Q: The target is a TfoX/Sxy family protein from Streptomyces, possibly one domain of it: MTPDELFDRVADKLTPLEVSTGKLFGKRALKVHGKAFACLKGDYLAFKLGEGTPAHTKALALPGSELFDASGKNQPFKDWVAVPQTHADQWLRLSKTALKTLTP

The starting nanobody, numbered sequentially like the target, is: QVQLVESGGGLVQPGGSLRLSCAASGFEDPVDAMGWYRQAPGKQRELVARFLLFGYAKYADSVKGRFTISGDNAKNTVYLQMNSLKPEDTAVYYCNALGIHENLLSPDRYYWGQGTQVTVSS

The predicted pose of the binder on its target:
């Protein structure tokens, strides 16, 4: 599957939780109530997991994962972790985890 | 094996209140949402309220302002407080739980309770 096809499947699975797709930094994103919590950049899906959380630490430890550098200018967001498509089997779980960080 | 057990239904006069409870047990995976549906005689089952266990709630337009859904994550329990009841609220109320399988190729799991009758009549 392409990164876009995998993103579409993750989005479809999360529709019952009121998740929709949109844009963040000109890239496809998962949103709930207008707030983005995942962003597709190339073959990476980035997740808003919160700096210092166990989920952030575990996601960053996945081989090939890195802080989310949306611009490509080595100015990453510290609270987001970009996870490569080689771990796409974890993208839905990480999306659900990131979604929980946006509790009202 | 998953079980959903409803309680709190009954007969009440118009303007009265009832509180429904649904306790869930036997889940192997985390539940992503719980909620209440209802079905009146001769009608299709409709969503009443859905509680997303990360804090968001959704209501059918017909019950907004009268019904409140809440959850107790420690007990895997969801509640429906029903105030200002009307005869049109008469239905069997079903608890529902949704588990979204984290494998993209696996089907989601939907679980239903047996239902509890709510009757609003003088």
């Amino acid at each position: 599957m392409t990164p876009d096809e995998l993103f579409d499947r993750v989005a479809d699975k999360l529709t019952p939780l009121e998740v929709s797709t949109g844009k963040l930094f000109g890239k496809r994103a998962l949103k709930v109530h207008g707030k983005a919590f995942a962003c597709l950049k190339g073959d990476y899906l980035a997740f808003k997991l919160g700096e210092g959380t166990p989920a952030h630490t575990k996601a960053l430890a996945l081989p090939g994962s890195e802080l989310f550098d949306a611009s490509g200018k080595n100015q990453p967001f510290k609270d987001w972790v970009a996870v490569p498509q080689t771990h796409a089997d974890q993208w839905l779980r990480l999306s659900k985890t990131a979604l929980k960080t946006l509790t009202p | 094996q998953v079980q959903l057990v409803e309680s709190g239904g009954g007969l009440v006069q118009p303007g009265g209140s009832l509180r429904l409870s649904c306790a869930a047990s036997g889940f192997e995976d985390p539940v992503d949402a719980m909620g209440w549906y209802r079905q009146a005689p001769g009608k299709q089952r409709e969503l009443v309220a859905r509680f997303l266990l990360f804090g968001y709630a959704k209501y059918a337009d017909s019950v907004k302002g009268r019904f409140t859904i809440s959850g107790d994550n420690a007990k895997n329990t969801v509640y429906l407080q029903m105030n200002s009841l009307k005869p049109e609220d008469t239905a069997v109320y079903y608890c529902n739980a949704l588990g979204i399988h984290e494998n993209l190729l696996s089907p989601d799991r939907y679980y239903w309770g047996q239902g509890t009758q709510v009757t609003v009549s003088s």

A: Every structure and effect described here comes from computational prediction, not measurement.

Q: Does Ile100→Thr + Glu102→Asp, in the binder's CDR3, disrupt association with the target?

A: Yes, predicted association is disrupted. Thr100 still hydrogen-bonds to target Lys96 but loses isoleucine's packing against target Lys13 and Leu17. Asp102 keeps glutamate's contacts, so the lost hydrophobic packing is the likelier cause. The starting design stays.

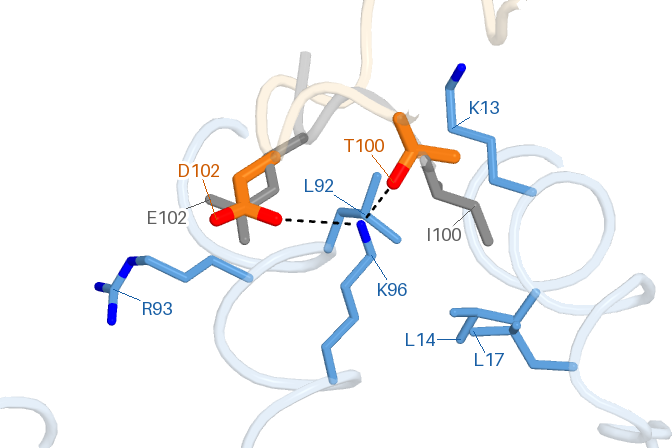
Ile100→Thr + Glu102→Asp near target Lys13, Leu17, Arg93 and Lys96, with old side chains gray, new ones orange and target residues blue. Only one of the repeated predictions is pictured each time, with dashes for its possible hydrogen bonds; some don't hold up in repeat predictions, and the text doesn't count them.

Q: If Phe54→Gly + Tyr56→Arg goes into CDR2, what happens to binding?

A: Predicted binding increases, and both changes carry forward. Gly54 gives up packing on target Leu99 and Lys100, while Arg56 trades target His33 and Pro104 for a salt bridge to Glu18. Binder Leu53 now reaches target Leu17 and Lys96, so the loop may settle closer, though neither change can be credited alone.

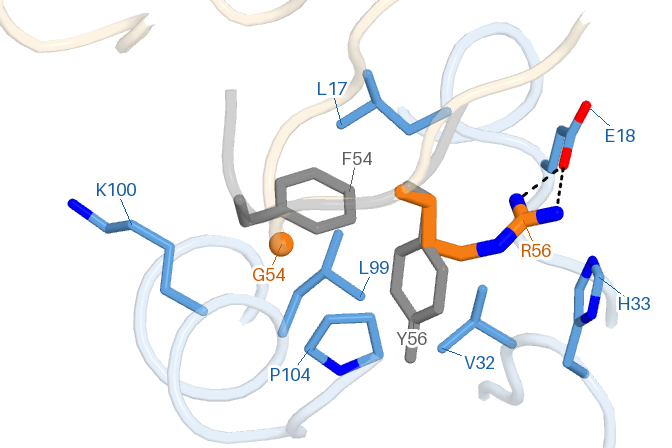
Phe54→Gly + Tyr56→Arg beside target Glu18, His33, Leu99, Lys100 and Pro104.

Q: True or false: the Arg56→Met variant binds less tightly than the best design so far.

A: True, it is predicted to bind less tightly. Methionine lies against target Val32, His33 and Thr103, but that flexible chain apparently doesn't repay the lost salt bridge to target Glu18. Arg56 stays.

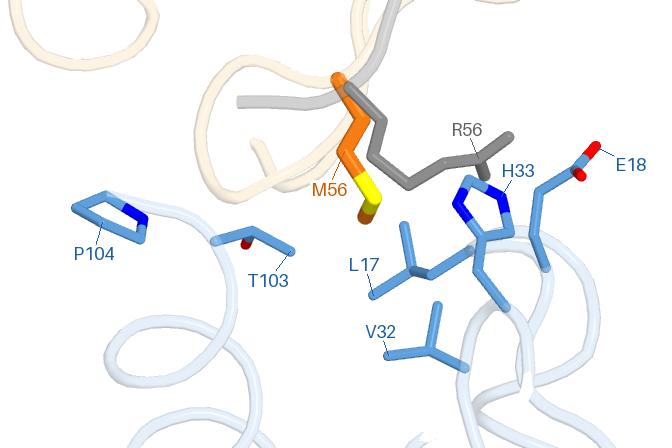
Arg56→Met among target Glu18, Val32, His33 and Thr103.

Q: How would you characterise the impact of His101→Pro, in CDR3, on the bound state?

A: The modelled bound state is stabilised, so proline is kept. The backbone hydrogen bond to target Lys13 disappears, and proline only grazes target Lys13 and Leu92. Contacts don't explain the gain; the ring may stiffen the loop in a suitable shape.

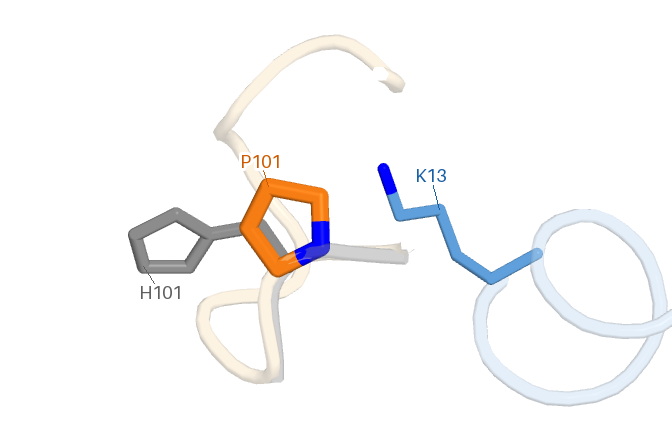
His101→Pro next to target Lys13.

Q: Would Asp32→Asn + Arg56→Phe hurt how this binder sticks?

A: No, it's predicted to help, and this becomes the best design so far. In CDR1, Asn32 keeps packing on target Leu17 and Lys96, with a hydrogen bond to Lys96 replacing the salt bridge. Phe56 surrenders arginine's bonds to target Leu17 and Glu18 and rests on Val32, His33 and Pro104. A flat ring may suit that patch better than methionine, but either change could drive the gain.

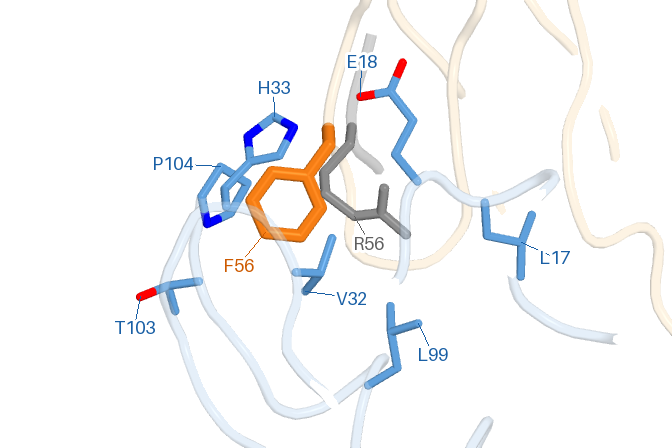
Arg56→Phe with target Leu17, Glu18, Val32, His33 and Pro104.

Q: Assume Gly54→Leu + Leu104→Tyr were introduced. Is binding predicted to drop?

A: Yes, predicted to drop, so neither stays. Leu54 hardly meets the target. In CDR3, Tyr104 keeps leucine's contacts with target Arg9, Val10 and Leu92 and adds Lys13. However, binder Leu53 loses target Leu17 and Lys96, and binder Ile100 stops packing on Lys96. Added bulk at either site may displace the loops.

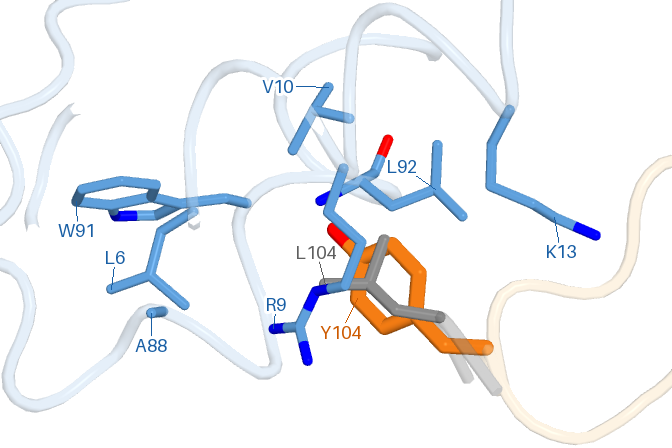
Leu104→Tyr near target Arg9, Val10, Lys13 and Leu92.

Q: Does Asn32→Glu disrupt the binder's association with the target?

A: Yes, predicted association is severely disrupted, and Asn32 stays. Glu32 turns the hydrogen bond to target Lys96 into a salt bridge, but binder Glu102 loses its own salt bridge and packing there. The longer acid may compete for that lysine.

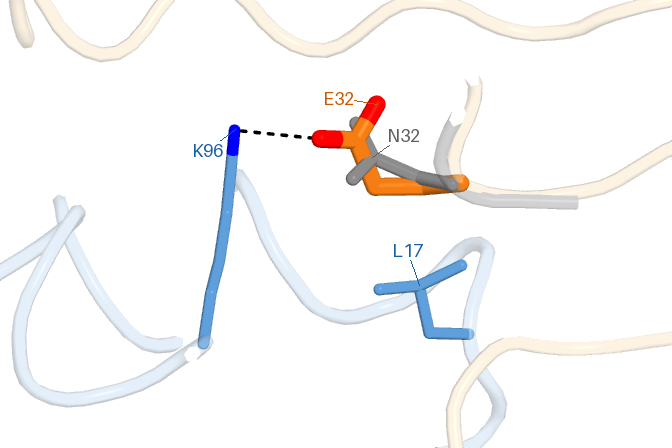
Asn32→Glu beside target Leu17 and Lys96.

Q: What happens to binding with Glu102→Asn?

A: Predicted binding stays about level, and the change isn't kept. Asn102 still packs on target Arg93, while a hydrogen bond replaces the salt bridge and packing at target Lys96. A neutral polar partner seems sufficient here.

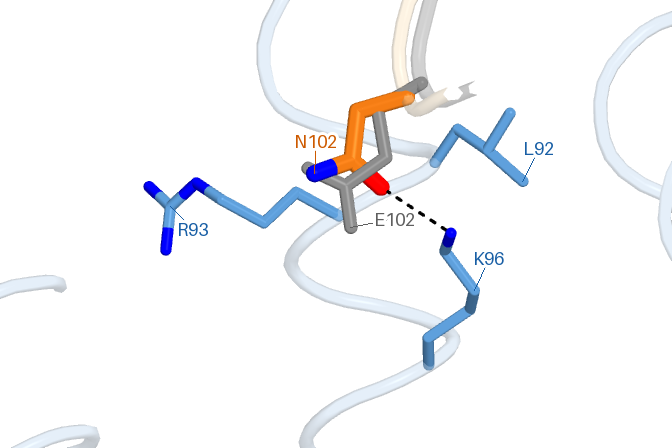
Glu102→Asn with target Leu92, Arg93 and Lys96.

Q: True or false: the Leu104→Ile + Ser106→Ala variant binds less tightly than the best design so far.

A: False; predicted binding is roughly equal, and neither is adopted. Ile104 covers the same hydrophobic patch as leucine and also touches target Lys13. Position 106 hydrogen-bonds to that lysine through the backbone, which probably makes serine's hydroxyl dispensable.

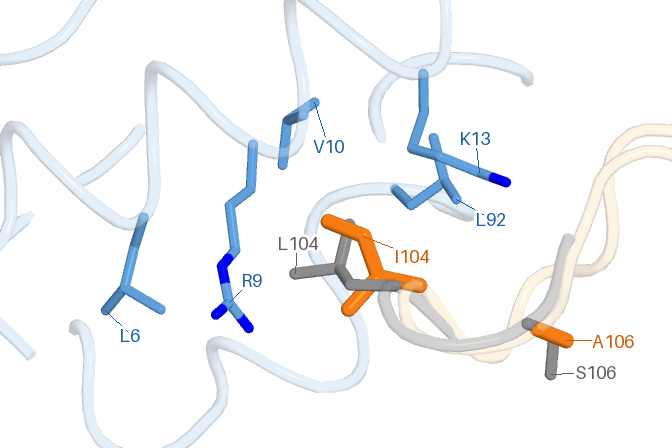
Leu104→Ile + Ser106→Ala near target Arg9, Val10, Lys13 and Leu92.

Q: What impact does Asn32→Ser have on the bound state?

A: The modelled bound state is destabilised, so asparagine remains. Serine still touches target Leu17 but loses both packing and hydrogen bonding with target Lys96, and binder Glu102 also stops packing there. Serine seems too short, where glutamate may be too long.

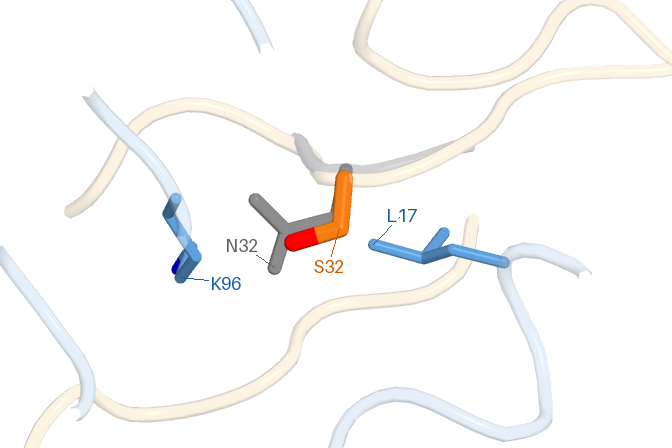
Asn32→Ser beside target Leu17 and Lys96.

Q: Would Leu104→Ile + Leu105→Gly hurt the binder's hold?

A: No, the prediction shows no real effect, and neither carries forward. Isoleucine again preserves packing on target Arg9, Val10 and Leu92. Position 105 only brushes target Arg9 with either residue, so there is probably little to lose.

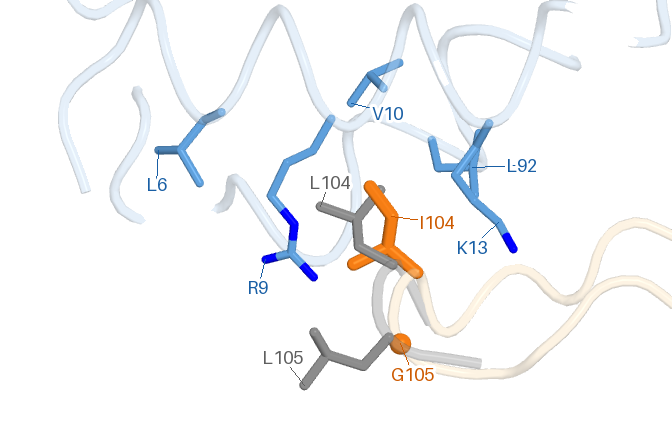
Leu104→Ile + Leu105→Gly near target Arg9, Val10, Lys13 and Leu92.

Q: Assume Pro30→Glu were introduced in CDR1. Is binding predicted to drop?

A: No, predicted to stay level, and Pro30 remains. Neither residue makes lasting contact with the target, so the new charge apparently finds no steady partner.

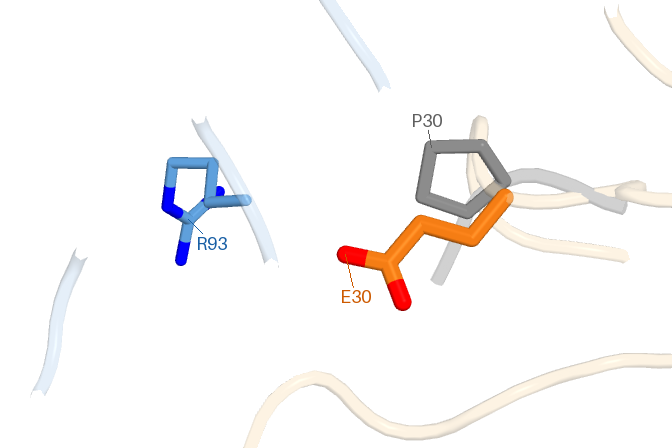
Pro30→Glu shown with target Arg93.

Q: Does Pro101→Ala + Asp108→Tyr, in CDR3, disrupt association?

A: Yes, predicted association is disrupted, and both are dropped. Ala101 makes as little contact as proline. Tyr108 replaces the salt bridge to target Lys13 with packing on Lys13 and Pro16 and hydrogen bonds to the backbone of target Asp12 and Lys13. Losing the charge pair, the loop's stiffness or both could outweigh those additions.

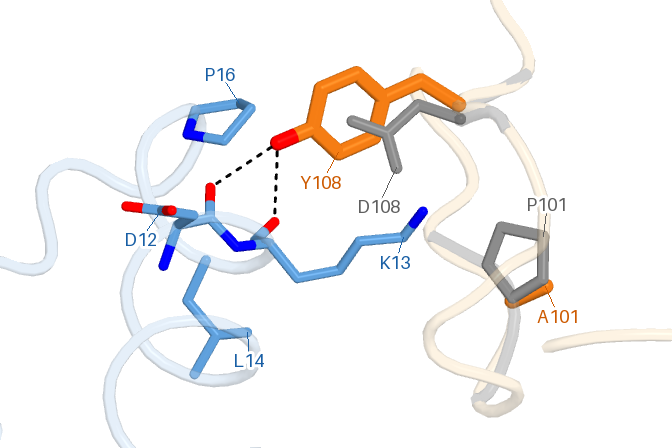
Pro101→Ala + Asp108→Tyr near target Asp12, Lys13 and Pro16.

Q: What happens to binding with Leu105→Gly alone?

A: Predicted binding stays put, and the change is set aside. Glycine, like leucine, merely skims target Arg9, supporting the idea that this side chain contributes little.

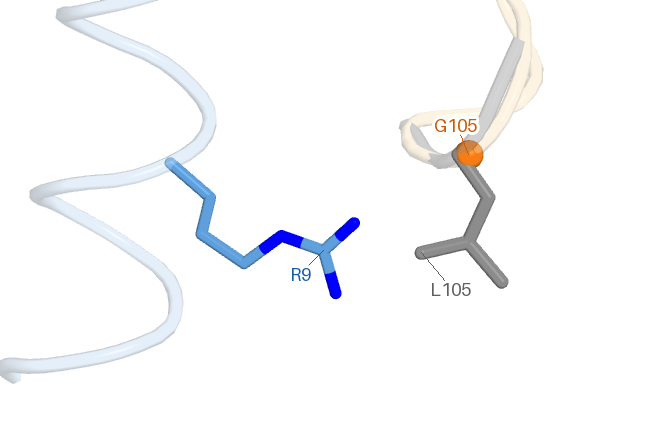
Leu105→Gly next to target Arg9.

Q: True or false: the CDR2 variant Arg50→Pro + Phe56→Ser binds less tightly than the best design so far.

A: True, it is predicted to bind far less tightly, and neither stays. Pro50 loses arginine's hydrogen bond to the backbone of target Pro16. Ser56 gives up the ring's packing on target Val32, His33 and Pro104, and binder Lys58 loses its salt bridge to target Glu18. Proline may also distort the binder's strand, but the effects can't be separated.

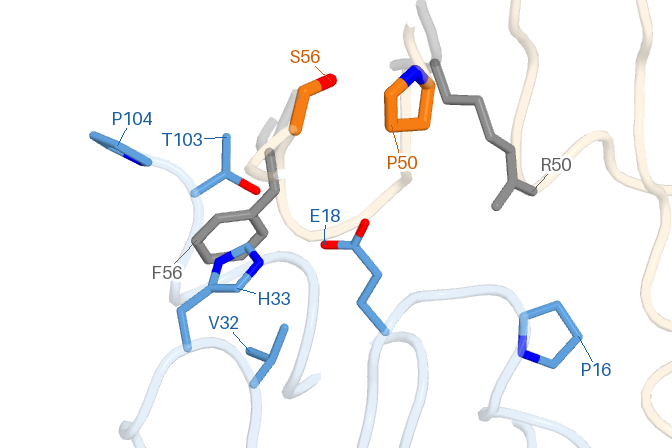
Arg50→Pro + Phe56→Ser among target Pro16, Glu18, Val32, His33 and Pro104.

Q: How would you characterise the impact of Ile100→Asn on the bound state?

A: The modelled bound state is greatly destabilised, so isoleucine stays. Asparagine hydrogen-bonds to target Lys96 but loses the packing on target Lys13, Leu17 and Lys96, and binder Glu102 loses its hold on Lys96 too. As with threonine, a polar group seems ill suited to a surface made of leucine and the greasy stems of lysines.

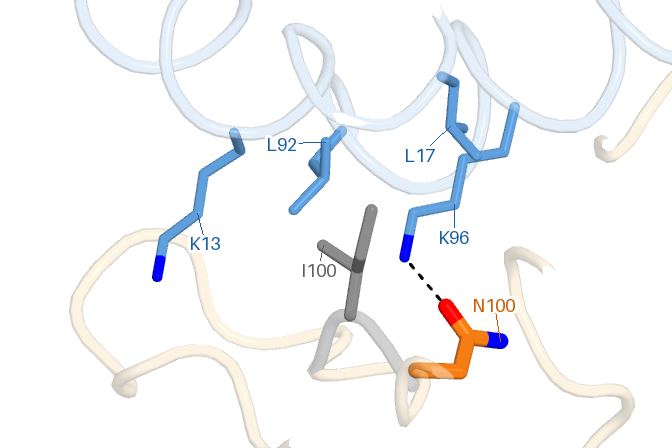
Ile100→Asn with target Lys13, Leu17, Leu92 and Lys96.

Q: Would Glu102→Leu + Leu104→Pro hurt how the binder sticks?

A: Yes, it's predicted to hurt, and neither is kept. Binder Leu102 packs on target Arg93 and Lys96 but cannot form a salt bridge or side-chain hydrogen bond. Pro104 keeps only target Arg9, leaving Val10 and Leu92. Either loss could be responsible.

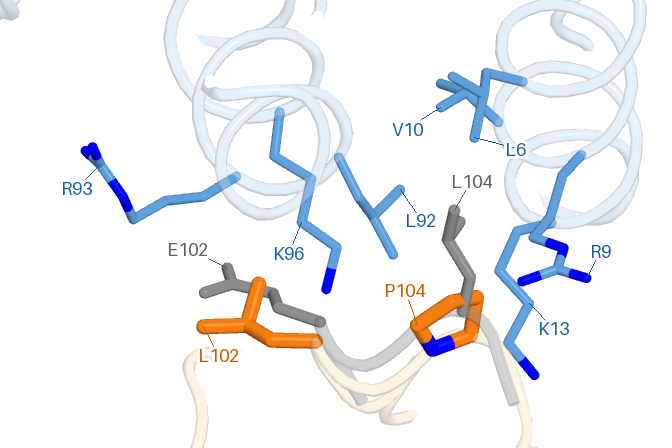
Glu102→Leu + Leu104→Pro near target Arg9, Val10, Leu92, Arg93 and Lys96.

Q: Which design is best overall?

A: The one carrying Asp32→Asn + Phe54→Gly + Tyr56→Phe + His101→Pro, which is predicted to bind far better than the start, with a confidently modelled interface: QVQLVESGGGLVQPGGSLRLSCAASGFEDPVNAMGWYRQAPGKQRELVARFLLGGFAKYADSVKGRFTISGDNAKNTVYLQMNSLKPEDTAVYYCNALGIPENLLSPDRYYWGQGTQVTVSS

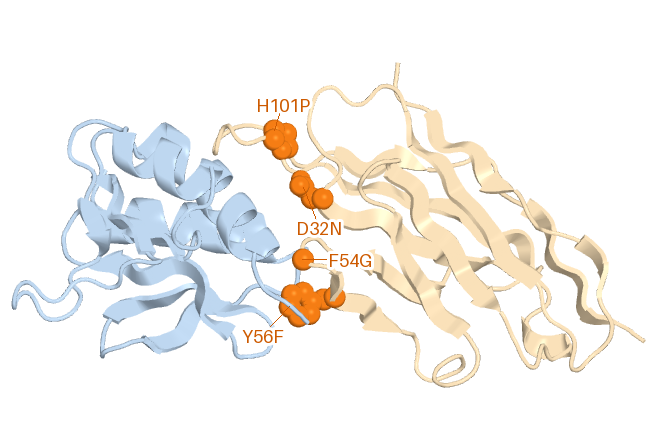
The final complex, with the target pale blue, the binder pale orange and side chains that differ from the start as orange spheres.

Q: What does this target want from a binder?

A: The predictions favor hydrophobic packing around target Leu17 and the helical Lys13 and Lys96, edged with polar partners. On the binder, that means isoleucine at 100, leucine at 53, and leucine or isoleucine at 104 for target Val10 and Leu92. They favor asparagine at 32 and glutamate or asparagine at 102 for target Lys96, and proline at 101. Phe56 against target Val32, His33 and Pro104, Gly54, Arg50 and Asp108 also belong to the favored design, though their individual contributions are less certain. Binder positions 30, 105 and 106 look tolerant.

The predictions disfavor polar residues at binder position 100 and glutamate or serine at 32. Paired changes also counsel against proline at 50 or 104, serine at 56, and added bulk at 54 or 104. A new salt bridge is no sure gain when it displaces a neighbour's contacts.